# Editing an antibody Fv against a Komagataeibacter DUF695 protein

The target was a DUF695 domain-containing protein from Komagataeibacter, possibly a single domain of it.

Target sequence: MSSNTQAVIITLGNNDLPPEVYEEYDLSTLEDEIEDVLGDAGVLDGHEFGPEAAQIFLYGPDAEAIFRLIEPVVKAYPLCAKGSVEIRSGDRETESRIVQLP

Starting heavy (HC) and light (LC) variable domains, each numbered sequentially: VH: EVQLVESGGGLVQPGGSLRLSCVASGLSDYIFLQSWVRQAPGKGLEWVSAISGLEPKIYYSDSVKGRFTISRDSSMNTLYLQMDSLRVEDTAVYFCARALYRYRRRSGTANEYIIYWGQGTLVTVSS VL: QSVVTQPPSVSAAPGQKVTISCSGGSFGSGYGSVSWYQQLPGTAPKLLIYDNNKRGSGIPDRFSGSKSGTSATLDITGLQTGDEADYYCGTYDSKRNRLVFGGGTKLTVL

Structure prediction before any mutation:
Amino acid sequence: MSSNTQAVIITLGNNDLPPEVYEEYDLSTLEDEIEDVLGDAGVLDGHEFGPEAAQIFLYGPDAEAIFRLIEPVVKAYPLCAKGSVEIRSGDRETESRIVQLP
Amino acid sequence: EVQLVESGGGLVQPGGSLRLSCVASGLSDYIFLQSWVRQAPGKGLEWVSAISGLEPKIYYSDSVKGRFTISRDSSMNTLYLQMDSLRVEDTAVYFCARALYRYRRRSGTANEYIIYWGQGTLVTVSS
Amino acid sequence: QSVVTQPPSVSAAPGQKVTISCSGGSFGSGYGSVSWYQQLPGTAPKLLIYDNNKRGSGIPDRFSGSKSGTSATLDITGLQTGDEADYYCGTYDSKRNRLVFGGGTKLTVL
Repeated sequence: MSSNTQAVIITLGNNDLPPEVYEEYDLSTLEDEIEDVLGDAGVLDGHEFGPEAAQIFLYGPDAEAIFRLIEPVVKAYPLCAKGSVEIRSGDRETESRIVQLP
Repeated sequence: EVQLVESGGGLVQPGGSLRLSCVASGLSDYIFLQSWVRQAPGKGLEWVSAISGLEPKIYYSDSVKGRFTISRDSSMNTLYLQMDSLRVEDTAVYFCARALYRYRRRSGTANEYIIYWGQGTLVTVSS
Repeated sequence: QSVVTQPPSVSAAPGQKVTISCSGGSFGSGYGSVSWYQQLPGTAPKLLIYDNNKRGSGIPDRFSGSKSGTSATLDITGLQTGDEADYYCGTYDSKRNRLVFGGGTKLTVL
């Protein structure tokens, strides 16, 4: 309760979407839409650009509740296609699940 | 085997213009900061400009702001630097680069480093 | 002028160790990370070290980095003549929202 230790980690695919998707849709708009639906349920901590993927990090007391709020956004936003969402409800990796995005 | 290949360098008079191009191959370029770094003869490295791949934010050094314009064409995997109102002190080898970037609010940390460099193209500004 | 300071030159014999320092800049907050780049004569720079102490791809372990407070170092052991190059540190400057390089250090191997 005093620690926001659960996480939702959105992985944007490996950059194999059609070029027009990257030209028409950006990360900032996605993050704004996520923050709008997230409200008090958690915080958007930031993002990380890695060699093969970009990730967005959300934290809060209830990762499943966070995922339920953001699920419609990430399933509809074209930049998220072929990505994934990790829902981490505990400190151990055995307490997580991964949802693949179409 | 990642390759970044610059072109468009050359000799130009002060006040003139040049457009540099950088074609990337062997990488999916959308997640990098796409950057230009220059090196004057006998001098060190100077960061010039960057454009984000996923957040179209554009950054310039104070020495080039208002004179240089960075842009990209994602469909052709090409980064550009339009250089106007060139000065003698703009004489340098210009490197195309790709950088990785991290920002985390909880730790308050930001980090950037260049993972790929091109071979460079020489720009000489002289009368 | 650079706000990130490196010695202008260092030298040592083949087989020996050399240390190159990097100080100033955004290190003052204690939150900045340091990267190191090697530039062989007539070539483009190459990433050696990122995140203070992590080696880039294909970099041998005789190259190592560390950071303490407002200072960072690059150590090169088992010096080879092929290590003769200019070495640059880099760090993110949050006030200017950009990568800033040190002035560079020329390494001469005997």

All structures and binding effects here were computed, with a model scoring each interface, and none were measured.

## Round 1: HC S28N and L54T

The modelled interface deteriorated. In the starting design, our first baseline, HC S28 in CDR-H1 had touched target N15. HC L54 in CDR-H2 had nestled against target Y22, L27 and F49. Threonine may have been too short and polar for that hydrophobic patch, but the variant could not be placed reliably.

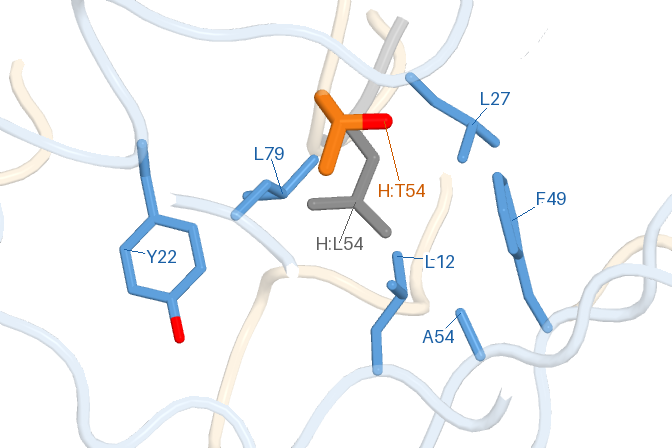
HC L54T overlaid on the earlier pose near target Y22, L27 and F49, with the old side chain gray, the new one orange and the target blue. Each close-up shows one of several predicted models, with close polar atoms joined by dashes; only those that persist from model to model count as bonds in the text.

## Round 2: HC L54Q and Y101R

This pair was inferior by the score, and its pose was uncertain. Glutamine put a polar amide where leucine had met the hydrophobic patch. HC Y101, in CDR-H3, had hydrogen-bonded to target F49 backbone to backbone, which arginine could in principle also do. Either edit could have been responsible.

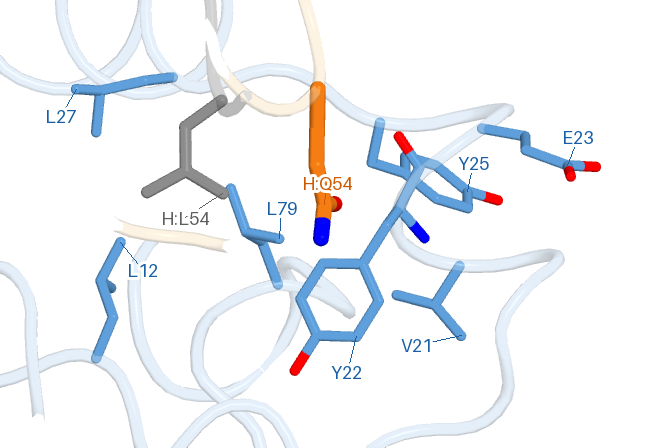
HC L54Q overlaid on the earlier pose near target L12, Y22 and L27.

## Round 3: HC I31V and Y103T

The score held roughly level, so the baseline stayed. HC V31 gave up isoleucine's contacts with target P51 and E52, kept A53, reached N14 and made a backbone bond to G50. HC T103 preserved the backbone pairing with target H47 and added a hydrogen bond to that backbone. Position 103 apparently did not need its ring.

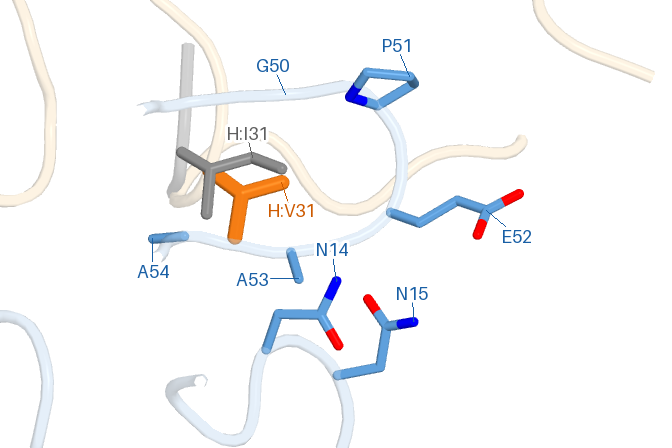
HC I31V beside target N14 and the G50 to A54 stretch.

## Round 4: HC R104N and R105N

Here the modelled interface deteriorated. HC R104 had formed a salt bridge with target D45, and HC R105 another with target E35. No dependable pose emerged, but neutral asparagines could not replace those charge pairs on such an acidic surface.

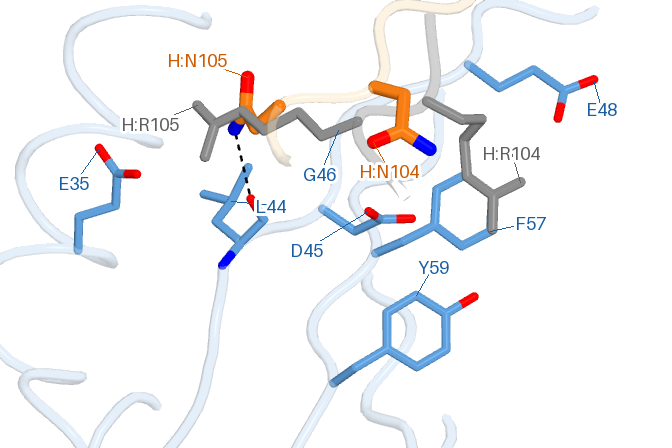
HC R104N and R105N near target E35, D45 and E48.

## Round 5: HC L54K and P56Y

By the score, the variant was inferior. Lysine brought a charge to leucine's hydrophobic site, while tyrosine replaced a rigid proline that had rested on target D26. Both might have disturbed CDR-H2, though the model settled on no clear arrangement.

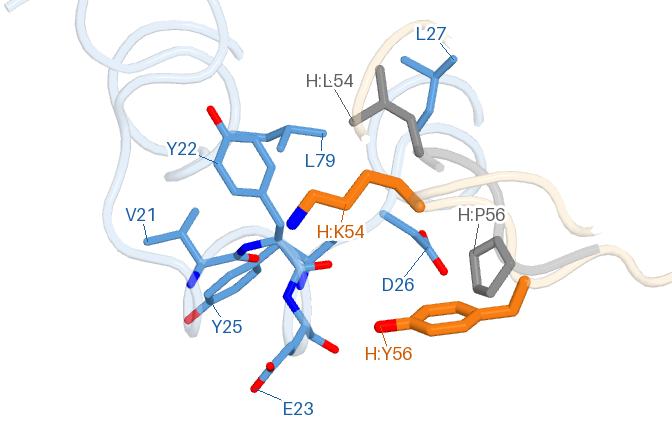
HC L54K and P56Y overlaid on the earlier pose near target Y22, D26 and L27.

## Round 6: HC L54W and R105N

These edits left the modelled interface poorer. Tryptophan was hydrophobic but much bulkier than the leucine beside target Y22 and F49, and asparagine removed the charge facing target E35. With both changed and the pose unresolved, we could not tell whether the bulk itself hurt.

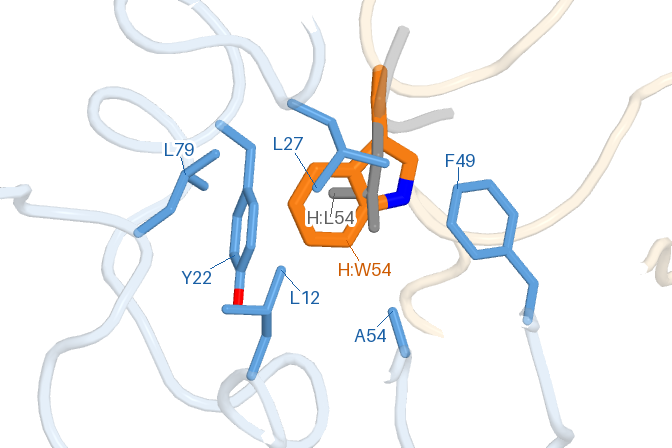
HC L54W near target Y22, L27 and F49.

## Round 7: HC Y30N and L100W

The modelled interface improved greatly, and both edits entered the baseline. HC Y30 had lain against target N15 and Y22, whereas asparagine only grazed target P51. HC L100 had covered target G50 and P51, whereas tryptophan laid its broad ring against target E48.

The pose shifted too, bringing HC L27 onto target P51 and HC F32 onto target A53 and A54. The gain may have come from this reseating, and neither edit could be credited alone.

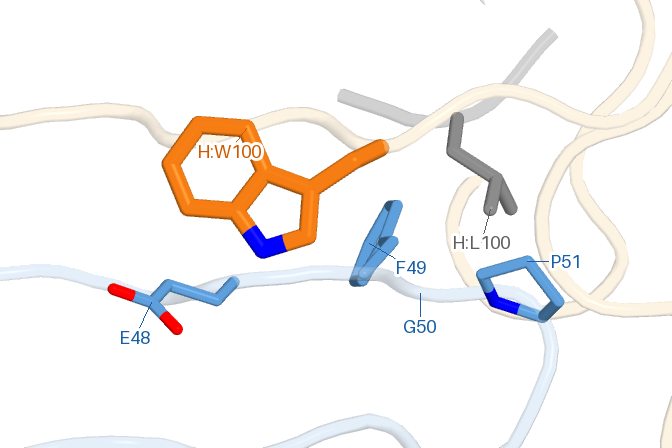
HC L100W beside target E48, F49, G50 and P51.

## Round 8: HC I31L and LC G32V

This design was superior by the score and became the baseline. HC I31 had by then been touching target N15. Leucine instead packed against target A53 and A54 and made a backbone bond to G50, perhaps because its shape suited that turn. HC S28 and N30 picked up target N15, while the new HC L27 and F32 contacts from round 7 disappeared. Position 32 in CDR-L1 had no stable target contact before or after, so any contribution was unexplained.

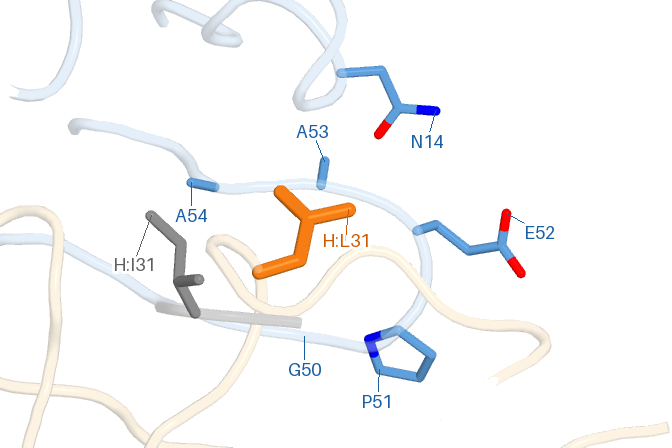
HC I31L near target G50, A53 and A54, with the old binder overlaid on the new pose.

## Round 9: HC D29Y and Y101D

A steep deterioration of the modelled interface followed. HC D29 had only brushed target N15, while tyrosine reached target N14, E52 and A53. However, the pose moved and HC L31 lost its bond to target G50. HC D101 kept the backbone bond to target F49 but lost the packing that tyrosine provided in this baseline. A carboxylate was probably also unwelcome on an acidic target.

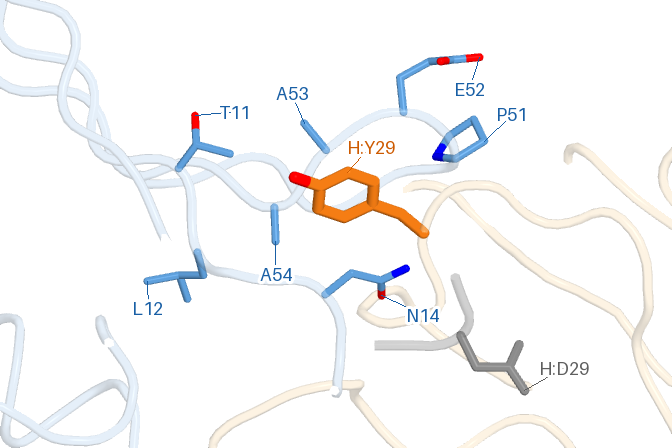
HC D29Y near target N14, E52 and A53, with the old binder overlaid on the new pose.

## Round 10: HC A99W and R105N

The result was far inferior by the score, with no trustworthy pose. HC A99 had lightly touched target F49, and there may have been no room for tryptophan. Asparagine also removed the arginine that by then bridged both target E31 and E35.

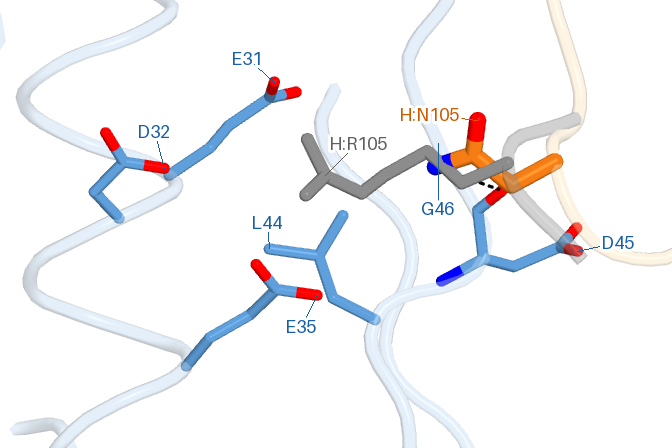
HC R105N near target E31, D32 and E35.

## Round 11: HC R105K and R106Y

The modelled interface deteriorated sharply. HC K105 kept the salt bridge to target E35 and the backbone bond to D45, but lost E31 and the packing on L44 and G46. HC Y106 retained arginine's contact with target V43 and added D45, at the cost of a positive charge. Arginine's broad guanidinium may have spanned the acids better than lysine could, though the paired edit left that unproven.

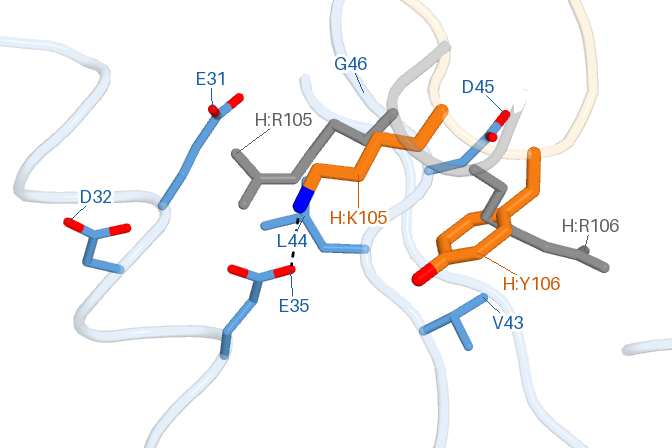
HC R105K and R106Y near target E31, E35, V43 and D45.

## Round 12: HC E55K and Y103V

The score placed this variant below the baseline. HC E55 had hydrogen-bonded to target H47 and S28 and packed on H47 and F49. Lysine moved to target Y22, E23, Y25 and D26 instead. HC V103 kept both of tyrosine's interactions with target H47, making the charge reversal the likelier cause, even on an acidic target.

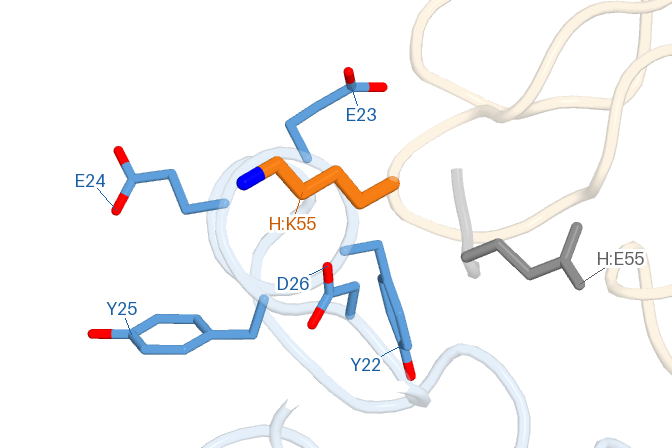
HC E55K near target Y22, E23, Y25 and D26, with the old binder overlaid on the new pose.

## Round 13: HC E55N and R105F

Together these produced a much poorer modelled interface, and the binder's placement became uncertain. Asparagine shortened and neutralized the side chain that had reached target H47. Phenylalanine offered nothing to replace the salt bridges with target E31 and E35.

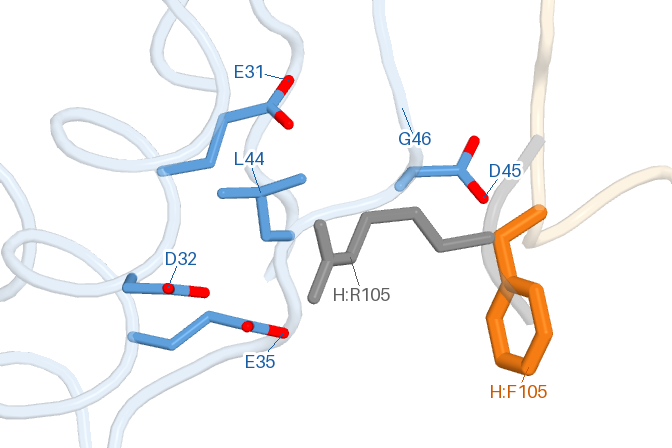
HC R105F near target E31, D32 and E35.

## Round 14: HC A99P and I115V

The modelled interface improved, and both CDR-H3 edits were carried forward. Alanine had skimmed target F49, and proline lightly touched G50 and P51 as well. Valine kept isoleucine's packing on target P51. Elsewhere, HC L27 gained target P51 and E52 and HC L31 gained Y22, while HC S28 and N30 left target N15. Proline may have stiffened the loop's base, although the small local changes did little to explain the gain.

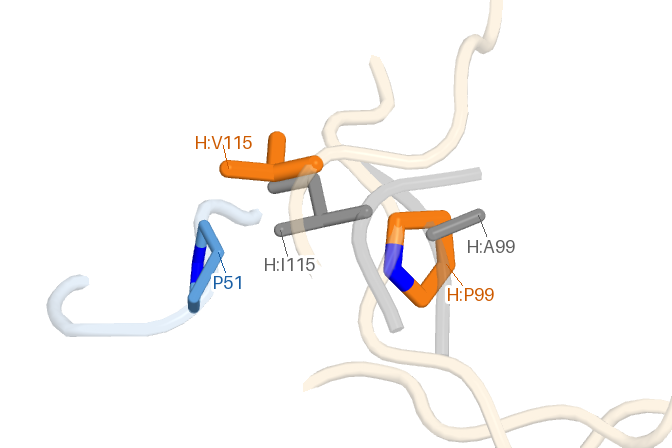
HC A99P and I115V beside target P51.

## Round 15: HC L33I and Y101E

By the score, this pair was markedly inferior. HC I33 lost leucine's faint contact with target F49. HC E101 kept its backbone bond to F49 but no longer packed against it, echoing the aspartate in round 9. HC F32 also left target F49, so reduced coverage of that ring was a plausible cause.

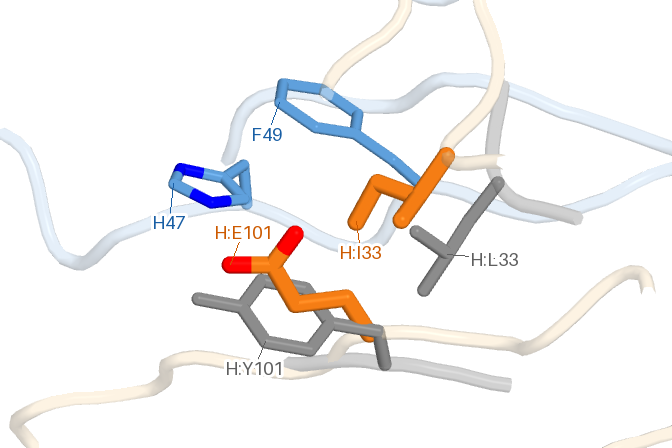
HC Y101E and L33I near target H47 and F49.

## Round 16: HC L54N and P56R

The modelled interface deteriorated badly. HC L54 had packed among target L12, Y22, F49 and L79, with a backbone bond to target L27. Asparagine merely grazed target Y22 and D26. HC R56 turned proline's slight contact with target D26 into a salt bridge, which apparently could not make up for the lost hydrophobic packing.

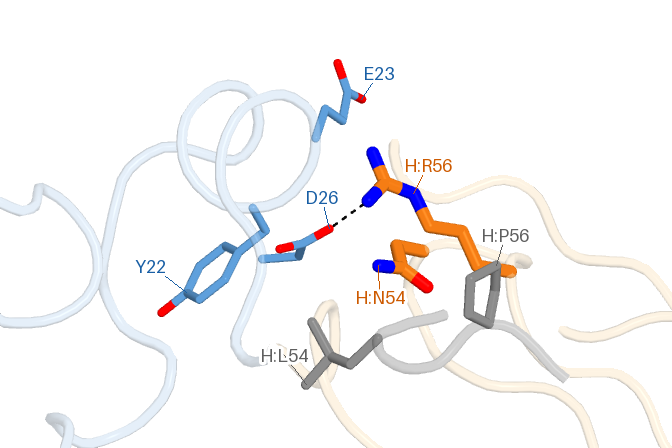
HC L54N and P56R near target Y22, E23 and D26, with the old binder overlaid on the new pose.

## The resulting design

The best design came from round 14 and carried HC Y30N, I31L, A99P, L100W and I115V, plus LC G32V. It was far superior to the start by the score, and its interface was predicted with confidence.

Final sequences: VH: EVQLVESGGGLVQPGGSLRLSCVASGLSDNLFLQSWVRQAPGKGLEWVSAISGLEPKIYYSDSVKGRFTISRDSSMNTLYLQMDSLRVEDTAVYFCARPWYRYRRRSGTANEYIVYWGQGTLVTVSS VL: QSVVTQPPSVSAAPGQKVTISCSGGSFGSGYVSVSWYQQLPGTAPKLLIYDNNKRGSGIPDRFSGSKSGTSATLDITGLQTGDEADYYCGTYDSKRNRLVFGGGTKLTVL

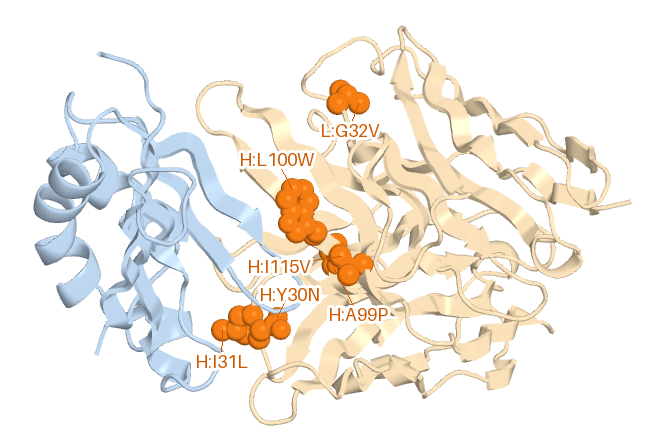
The final complex, with the target pale blue, the binder pale orange and the side chains changed from the start as orange spheres.

## What the predictions favored

The heavy chain carried the interface. HC 101, 103 and 105 paired their backbones with target F49, H47 and D45, while arginines at HC 102, 104 and 105 met target E48, D45 and the helical acids E31, D32 and E35. The predictions favored keeping these arginines, especially HC R105, and keeping tyrosine at HC 101 against target F49. HC 103 seemed more tolerant.

They also favored leucine at HC 54 for the patch of target L12, Y22, F49 and L79, with glutamate at HC 55 for target H47. Around the target's P51 turn, the best model used nonpolar HC L27, F32, P99 and V115 and a hydrogen bond from HC N30. On either side, HC W100 lay on target E48 and HC L31 on target Y22.

The things to avoid were polar or charged residues at HC 54, acids at HC 101, lysine at HC 55 and any loss of arginine at HC 105. Since every edit had a partner, these remained inferences about predicted binding.